The starting design is a 124-residue nanobody set against the large-subunit ribosomal protein L7AE from Clostridiaceae. It meets the target with two loops, CDR1 and CDR3. All structures and effects on binding described here come from computer prediction, and none has been measured.

The target, which may be one domain of the full protein: MQNKFIQFLGIAKRSGNVCEGYNKTEEFIKLKKLSLVIMSKESSDNTKKKFKVYCEKFKVPIIEDYSKEELGAILGREEINIIGILDKKIGDRLLELNIEESN

The starting nanobody: QVQLVESGGGLVQTGDSLRLSCAASGRTFRKLNLGWFRQAPGKERELVAAINSDGSETYYADFAKGRFTISRDNAKNMLYLRMSSLKPEDTAVYYCAASGGLGYYTIFTNALYWGQGTQVTVSS

Backbone model:
């Protein structure tokens, strides 16, 4: 059974609230359209630094607790490094699940 | 499911020091960014200080710089605020707050959990 964070990310995808990939996420954060950024553990140091700067500037939370394969699988991909979440309620719920599902 | 409980407030004199503590329940403390807010009577709640999950980044409001120190002990699930050179204008209820995600700045906009507060009163 997938953890609840990953399950809810799937719901976010099916409802049209997921922005996928480096370029789209960079575009949408600059447009102030994102409520959460999810970055894989395997993202390069340069990518991590860049998105941390964006997230600080635009006051958007960022998570990096999942592998690129875990994120990719629920989105119908082999892997993905960067995801943006649009709706604030969905982003807040993903943050709560990320905290609550941790041991 | 994160519960935060503040302690250490009280009545002190101008110039005194005081250390506030915030105990967190649960096994997720190390993932939380943490902060202290305060609210004086008739005023809006304001951020005092924030600290990210591993303690490597901190933020202080201008009124707190040089007088207040935020710290955390992830082994004990504790957040602290050491306040020195206290002034009557520091009188307020002090709240512990927590957010998820990386970076102390998430406390500003995404504080998900709040304590009930501890009163600090500074007499002249």
């Amino acid at each position: 059974m997938q953890n609840k964070f990953i399950q809810f990310l799937g719901i976010a995808k099916r409802s049209g609230n997921v922005c996928e990939g480096y370029n789209k996420t960079e575009e949408f954060i600059k447009l102030k359209k994102l409520s959460l950024v999810i970055m894989s553990k395997e993202s390069s140091d340069n990518t991590k630094k860049k998105f941390k700067v964006y997230c600080e500037k635009f006051k958007v939370p960022i998570i990096e607790d999942y592998s690129k394969e875990e994120l990719g699988a629920i989105l119908g991909r082999e892997e993905i490094n960067i995801i943006g979440i649009l709706d604030k309620k969905i982003g807040d719920r993903l943050l709560e699940l990320n905290i609550e599902e941790s041991n | 499911q994160v519960q935060l409980v503040e302690s250490g407030g009280g009545l002190v004199q101008t110039g005194d020091s005081l250390r506030l503590s915030c105990a967190a329940s649960g096994r997720t403390f190390r993932k939380l960014n943490l902060g202290w807010f305060r609210q004086a009577p008739g005023k809006e709640r304001e951020l005092v200080a924030a600290i990210n999950s591993d303690g490597s980044e901190t933020y202080y409001a201008d009124f707190a710089k040089g007088r207040f120190t935020i710290s955390r002990d992830n082994a004990k699930n504790m957040l602290y605020l050491r306040m020195s050179s206290l002034k009557p204008e520091d009188t307020a209820v002090y709240y512990c707050a927590a957010s998820g995600g990386l970076g102390y700045y998430t406390i500003f906009t995404n504080a998900l959990y709040w304590g009930q507060g501890t009163q600090v009163t500074v007499s002249s």

Residues are numbered straight along each chain, without an antibody numbering scheme. In CDR1, Thr28 and Leu32 rest on the target's Ile99, while Lys31 forms a salt bridge with its Asp65 and a hydrogen bond with its Ser102. In CDR3, Leu102, Tyr105 and Thr106 lie along the target loop running from Lys59 to Glu64. Asn110 and Leu112 meet the target helix bearing Asp92, Leu95 and Glu96. Each mutant is built on the best design so far, called the template, and compared with it.

Against the starting template, the binder carrying T106K shows a large predicted loss of affinity. Thr106 rests on the target's Pro61, and with lysine there the model cannot place the binder reliably. A long, charged side chain is probably a poor substitute for a compact one beside a proline ring and near the target's Lys59.

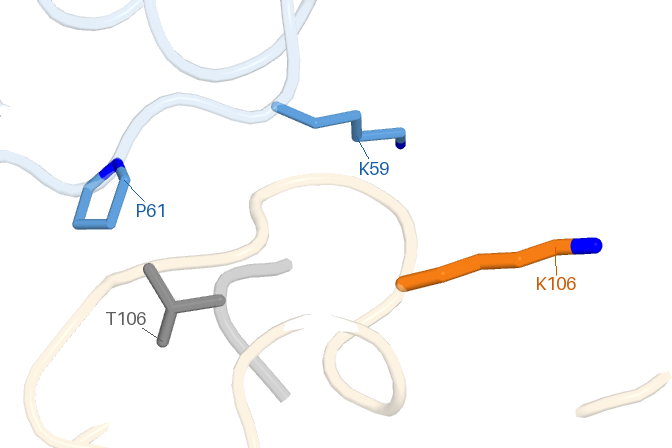
T106K laid onto the earlier pose near the target's Lys59 and Pro61, with the old side chain gray, the new one orange and target residues blue, as in every close-up. Throughout, dashed lines are the polar contacts of just the one model drawn; the text goes by what most predictions agree on, which may be fewer bonds.

Next is T28M+K31Y+L102V. Predicted affinity: much worse. The mutations alter the contact with the target's Ile99, the salt bridge to its Asp65 and the packing on its Ile62 and Glu64. No dependable pose emerges, and this mutant alone cannot apportion the blame.

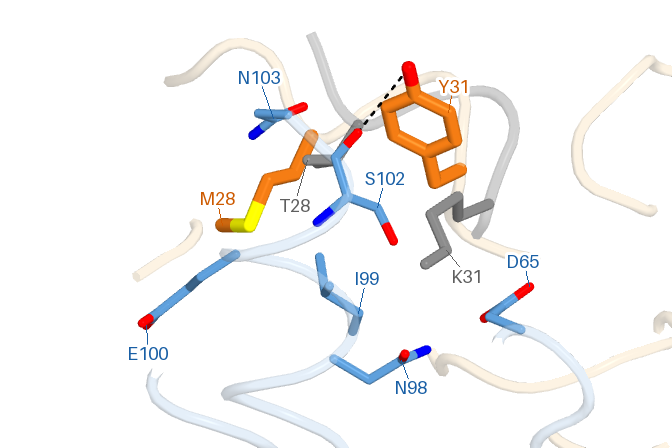
T28M and K31Y with the target's Asp65, Asn98, Ile99, Glu100 and Ser102.

For I107V, the predicted verdict is a large loss. Ile107 in CDR3 has no lasting contact with the target, yet removing one methyl group leaves the pose uncertain. The contacts do not explain this, though the isoleucine may support the loop's shape.

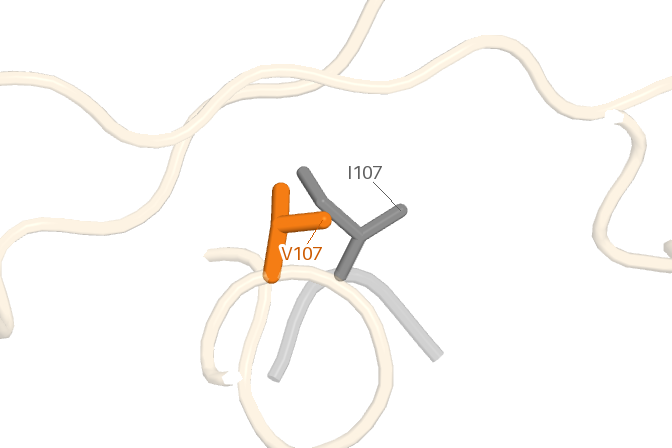
I107V, with no target residue close enough to draw.

Compared with the template, Y113N shows a steep drop in predicted affinity. Tyr113 in CDR3 only grazes the target's Glu96, Ile99 and Glu100, but the asparagine mutant has no reliable placement. The large ring may help hold the loop or cover the edge of the interface.

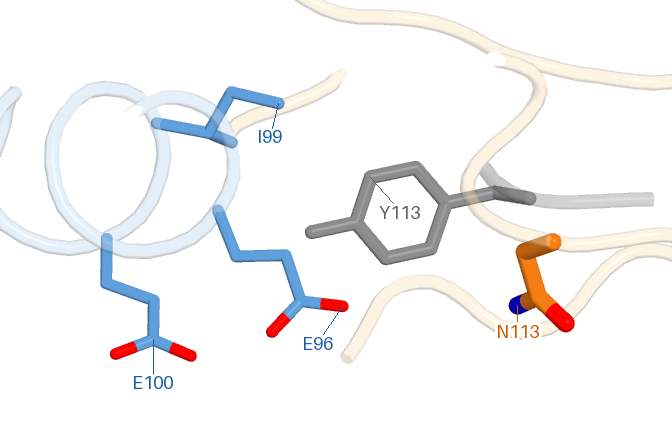
Y113N beside the target's Glu96, Ile99 and Glu100.

Then comes K31Y by itself. Computed affinity: much worse. Tyrosine has no positive charge to offer the target's Asp65 in place of Lys31, and the model finds no convincing pose. This mutation could account for the earlier triple mutant's loss, leaving the effects of T28M and L102V unknown.

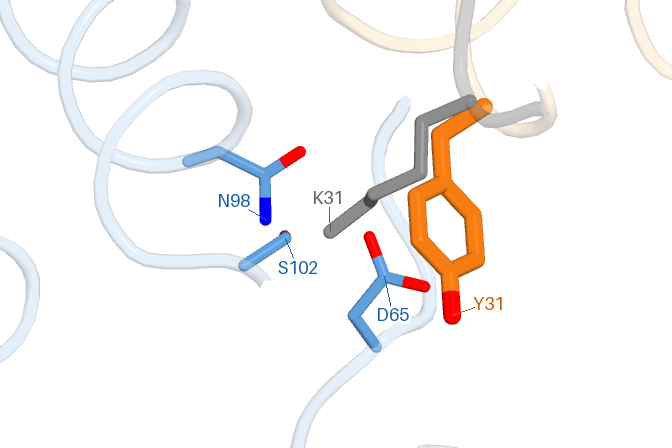
K31Y laid onto the earlier pose, with the target's Asp65, Asn98 and Ser102.

For N110S, the predicted verdict is a gain. Serine gives up the asparagine's packing on the target's Pro61 but keeps the hydrogen bond to its Asp92. The binder's Thr109 gains hydrogen bonds to the target's Lys59 backbone and Lys88, and Leu112 now packs on Asp92, although Tyr105 loses its bond to the target's Val60 backbone. The smaller side chain seems to let this stretch of CDR3 settle closer. N110S joins the template.

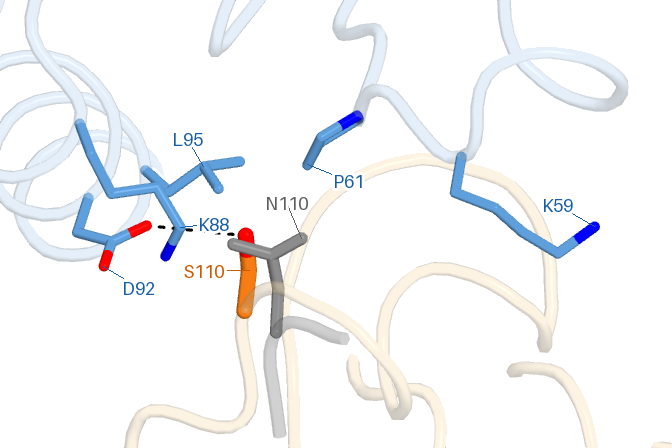
N110S among the target's Lys59, Pro61, Lys88, Asp92 and Leu95.

Relative to this new template, R27M+S110T+L112I shows a predicted loss of affinity. Arg27 only brushes the target's Asn103, whereas Ser110 and Leu112 both engage the helix at its Asp92. The mutant's pose is uncertain. Threonine and isoleucine branch close to the backbone and might crowd that helix, but no mutation is tested separately.

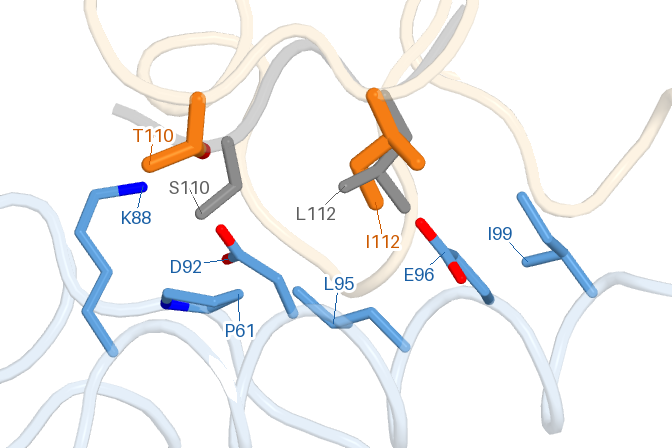
L112I and S110T with the target's Pro61, Lys88, Asp92, Leu95, Glu96 and Ile99.

Now K31R. Predicted affinity: worse. Lys31 bonds with the target's Asp65 and Ser102, while the arginine makes only glancing contacts around Asp65 and Asn98. The binder's Ser110 also loses its hydrogen bond to Asp92. Keeping the charge does not, on this template, keep the salt bridge.

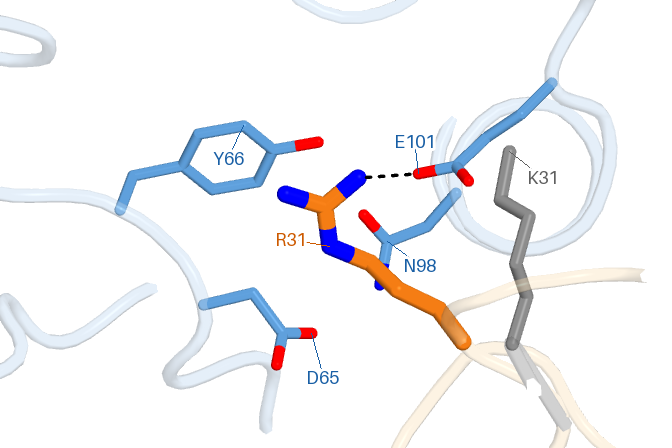
K31R, with the old binder laid onto the new pose, near the target's Asp65, Tyr66, Asn98 and Glu101.

For T109V, the predicted verdict is a large gain. Valine has threonine's shape with a methyl in place of the hydroxyl. It loses the hydrogen bond to the target's Lys59 backbone, but packs on both Lys59 and Pro61 and keeps its own backbone bond to Lys88. The binder's Tyr105 regains its bond to the target's Val60, and Tyr113 gains one to Glu100. A proline ring and the hydrocarbon stem of a lysine apparently suit a nonpolar partner. T109V is carried forward.

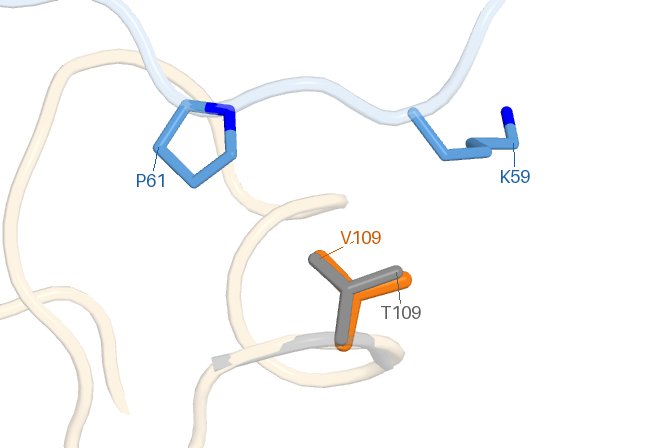
T109V against the target's Lys59 and Pro61.

Against the updated template, F108P shows a large loss of predicted affinity. Phe108 leans on the target's Lys59, and with proline the binder has no trustworthy pose. Proline restricts the backbone and lacks an amide hydrogen, so it may distort CDR3.

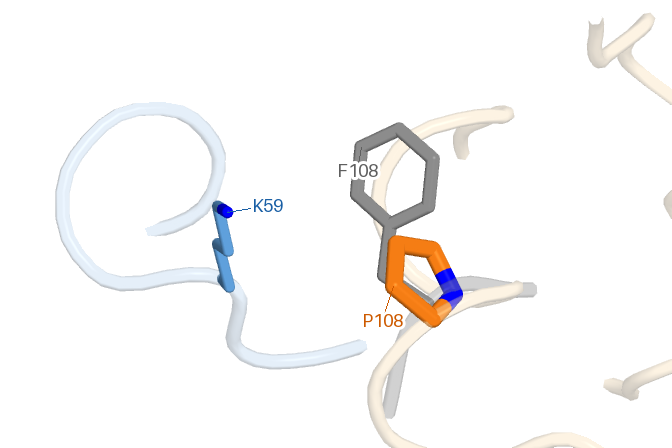
F108P beside the target's Lys59.

K31R comes up again, now with Val109 in place. Predicted affinity: about the same. This time arginine holds the salt bridge to the target's Asp65 and hydrogen-bonds to Asn98 and Ser102, much as the lysine engages those three residues. The same mutation can thus behave differently on different templates. Lys31 stays.

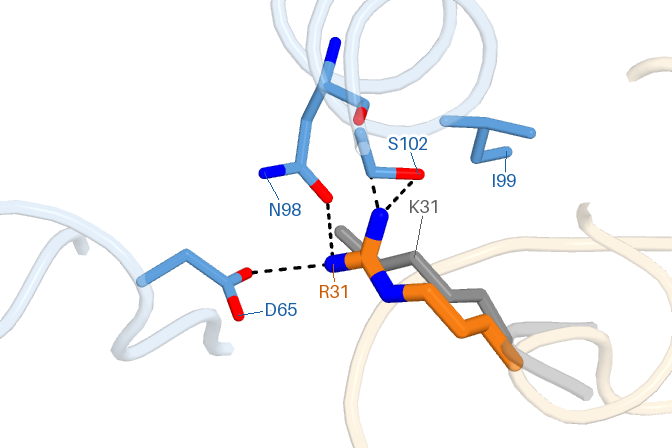
K31R with the target's Asp65, Asn98, Ile99 and Ser102.

For F108M, the predicted verdict is a gain. Methionine makes less contact with the target's Lys59 than phenylalanine does, so the contacts do not explain the result. A flexible side chain may suit the loop better than either a bulky ring or a rigid proline. Met108 enters the template.

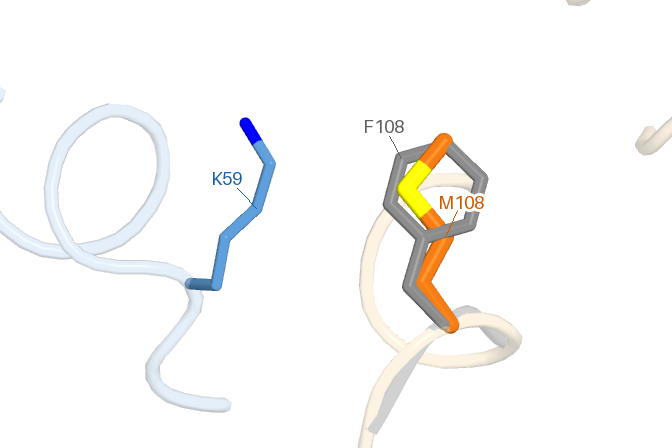
F108M beside the target's Lys59.

Compared with that template, T28H+K31R+A111P shows a gain in predicted affinity. His28 keeps the threonine's packing on the target's Ile99, adds a hydrogen bond to its backbone and reaches Glu100. Arg31 holds the target's Asp65, Asn98 and Ser102. Pro111, like the alanine before it, has no lasting target contact, but neighboring Ser110 gains a bond to the target's Lys88. The credit cannot be divided, and all three mutations are kept.

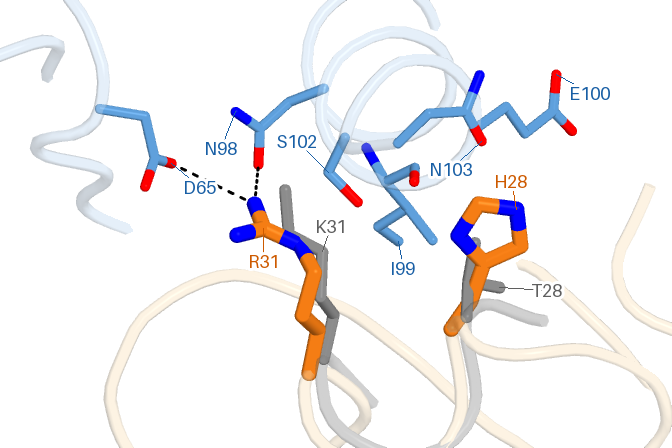
K31R and T28H with the target's Asp65, Asn98, Ile99, Glu100, Ser102 and Asn103.

Next is R31K+M108P+S110N. Computed affinity: much worse. Lys31 keeps the salt bridge but loses the hydrogen bonds to the target's Asn98 and Ser102, and Asn110 bonds to Asp92 but not Lys88. Neither residue at 108 steadily touches the target. The binder's Tyr105 and Val109 let go of the target's Val60 and Pro61, although His28 gains a bond to Asn103. Earlier results make Pro108 and Asn110 the likelier culprits, without isolating either here.

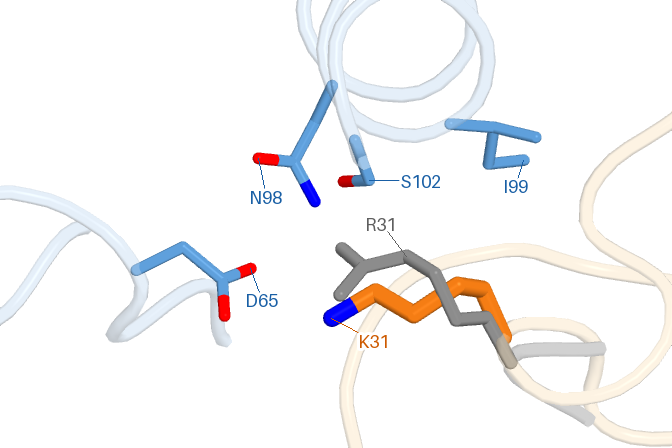
R31K with the target's Asp65, Asn98, Ile99 and Ser102.

For L102G, the predicted verdict is a loss. Leu102 packs on the target's Lys52, Ile62 and Glu64 and forms a backbone-to-backbone hydrogen bond with Ile62. Glycine only skims Ile62, and renewed packing of Met108 on the target's Lys59 does not compensate. The leucine side chain probably holds its own backbone in position to bond.

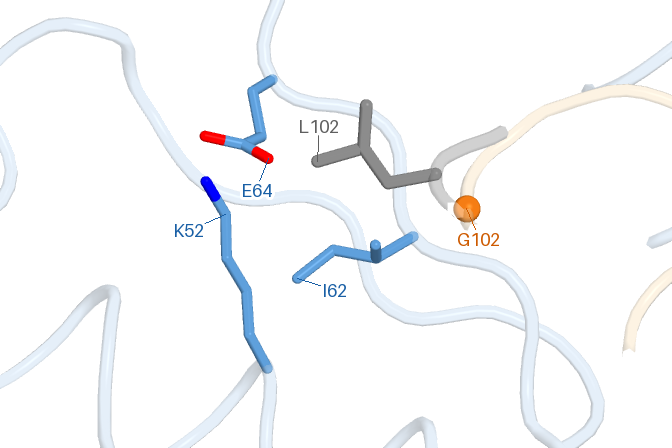
L102G with the target's Lys52, Ile62 and Glu64.

Relative to the template, G101Y+V109F+S110G shows a large predicted loss of affinity. Gly101 lies just within reach of the target's Ile62, Ile63 and Leu95, and Val109 already sits against its Pro61, so aromatic rings may not fit. Gly110 also lacks the hydroxyl that bonds to Lys88 and Asp92. With an uncertain pose and no separate tests, these remain guesses.

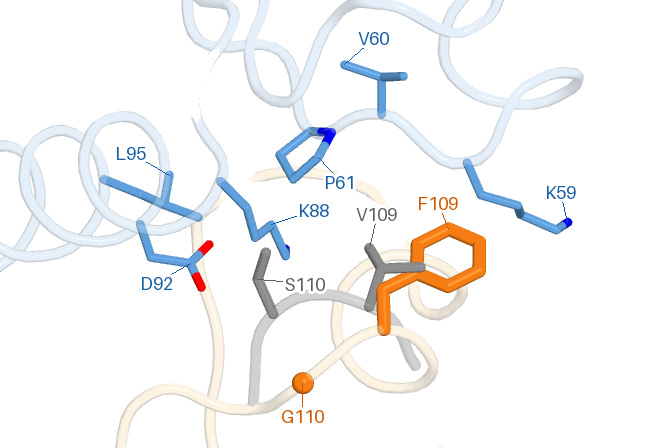
V109F and S110G laid onto the earlier pose, with the target's Lys59, Val60, Pro61, Lys88, Asp92 and Leu95.

Then comes R31Y. Predicted affinity: much worse. Arginine's salt bridge and hydrogen bonds give way to a faint touch on the target's Ser102, and the binder's Tyr113 loses its bond to Glu100. As with K31Y, an uncharged ring appears unable to serve the target's Asp65.

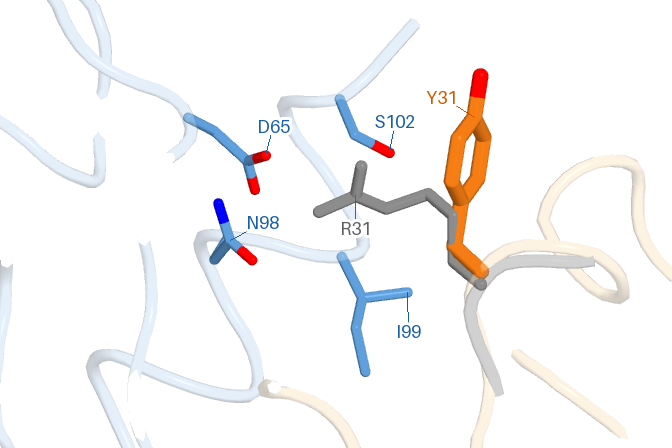
R31Y with the target's Asp65, Asn98, Ile99 and Ser102.

For S110V, the predicted verdict is a loss. Valine packs on the target's Pro61, Asp92 and Leu95, but cannot make serine's hydrogen bonds to Lys88 and Asp92. The binder's Val109, Leu112 and Tyr113 each lose an interaction too. Although valine suits position 109, these charged neighbors seem to prefer something small and polar.

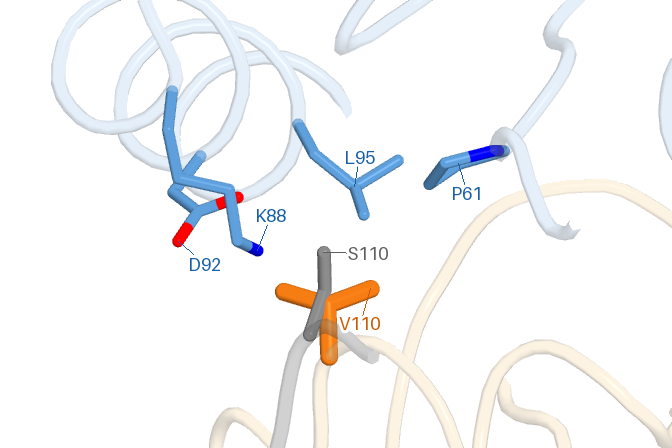
S110V among the target's Pro61, Lys88, Asp92 and Leu95.

Against the template, R31T shows a large drop in predicted affinity. Threonine keeps none of arginine's contacts, presumably being too short as well as uncharged. The binder also loses the bonds from Ser110 to the target's Lys88 and from Tyr113 to its Glu100, while Met108 regains contact with Lys59.

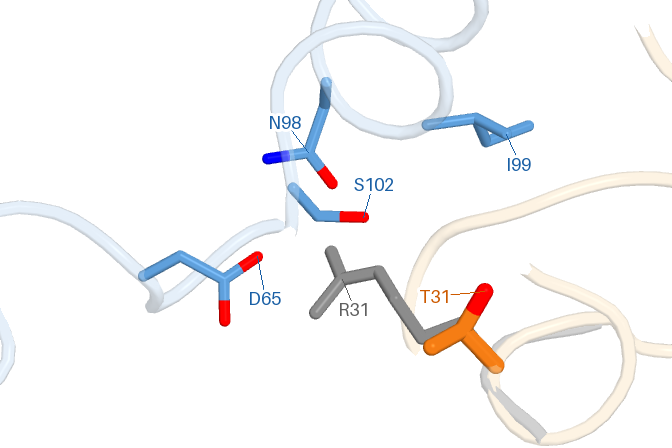
R31T with the target's Asp65, Asn98, Ile99 and Ser102.

The best design overall carries T28H+K31R+F108M+T109V+N110S+A111P. Its modelled interface is confident, and its predicted affinity is far better than that of the start.

Its sequence: QVQLVESGGGLVQTGDSLRLSCAASGRHFRRLNLGWFRQAPGKERELVAAINSDGSETYYADFAKGRFTISRDNAKNMLYLRMSSLKPEDTAVYYCAASGGLGYYTIMVSPLYWGQGTQVTVSS

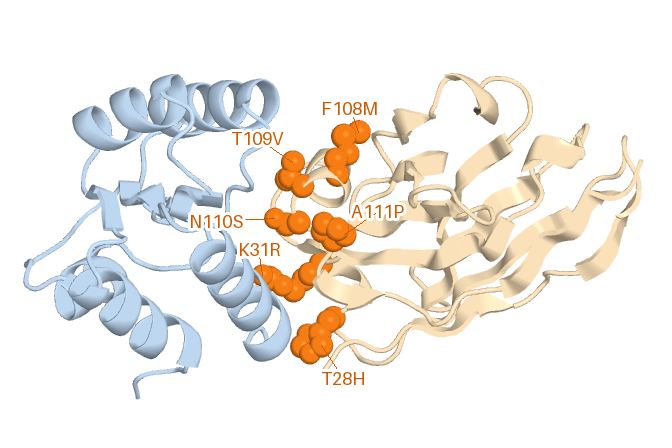
The final complex, with the target pale blue, the binder pale orange and the side chains that differ from the start as orange spheres.

For this target, the predictions favor a binder that holds both the loop from Lys59 to Asp65 and the helical face from Lys88 to Glu100. Binder position 31 needs a long, positive side chain, lysine or arginine, that reaches the target's Asp65. Nearby, His28 and Leu32 cover the target's Ile99. Along the target loop, the favored residues are leucine at 102, tyrosine at 105, compact threonine at 106 and nonpolar valine at 109. Facing the helix, they are a small, hydrogen-bonding serine at 110, leucine at 112 and tyrosine at 113.

The predictions argue against tyrosine or threonine at 31, glycine at 102, lysine at 106, valine at 110 and asparagine at 113. They also call for care with CDR3 residues that have little or no target contact: keep isoleucine at 107, and at 108 prefer methionine and avoid proline.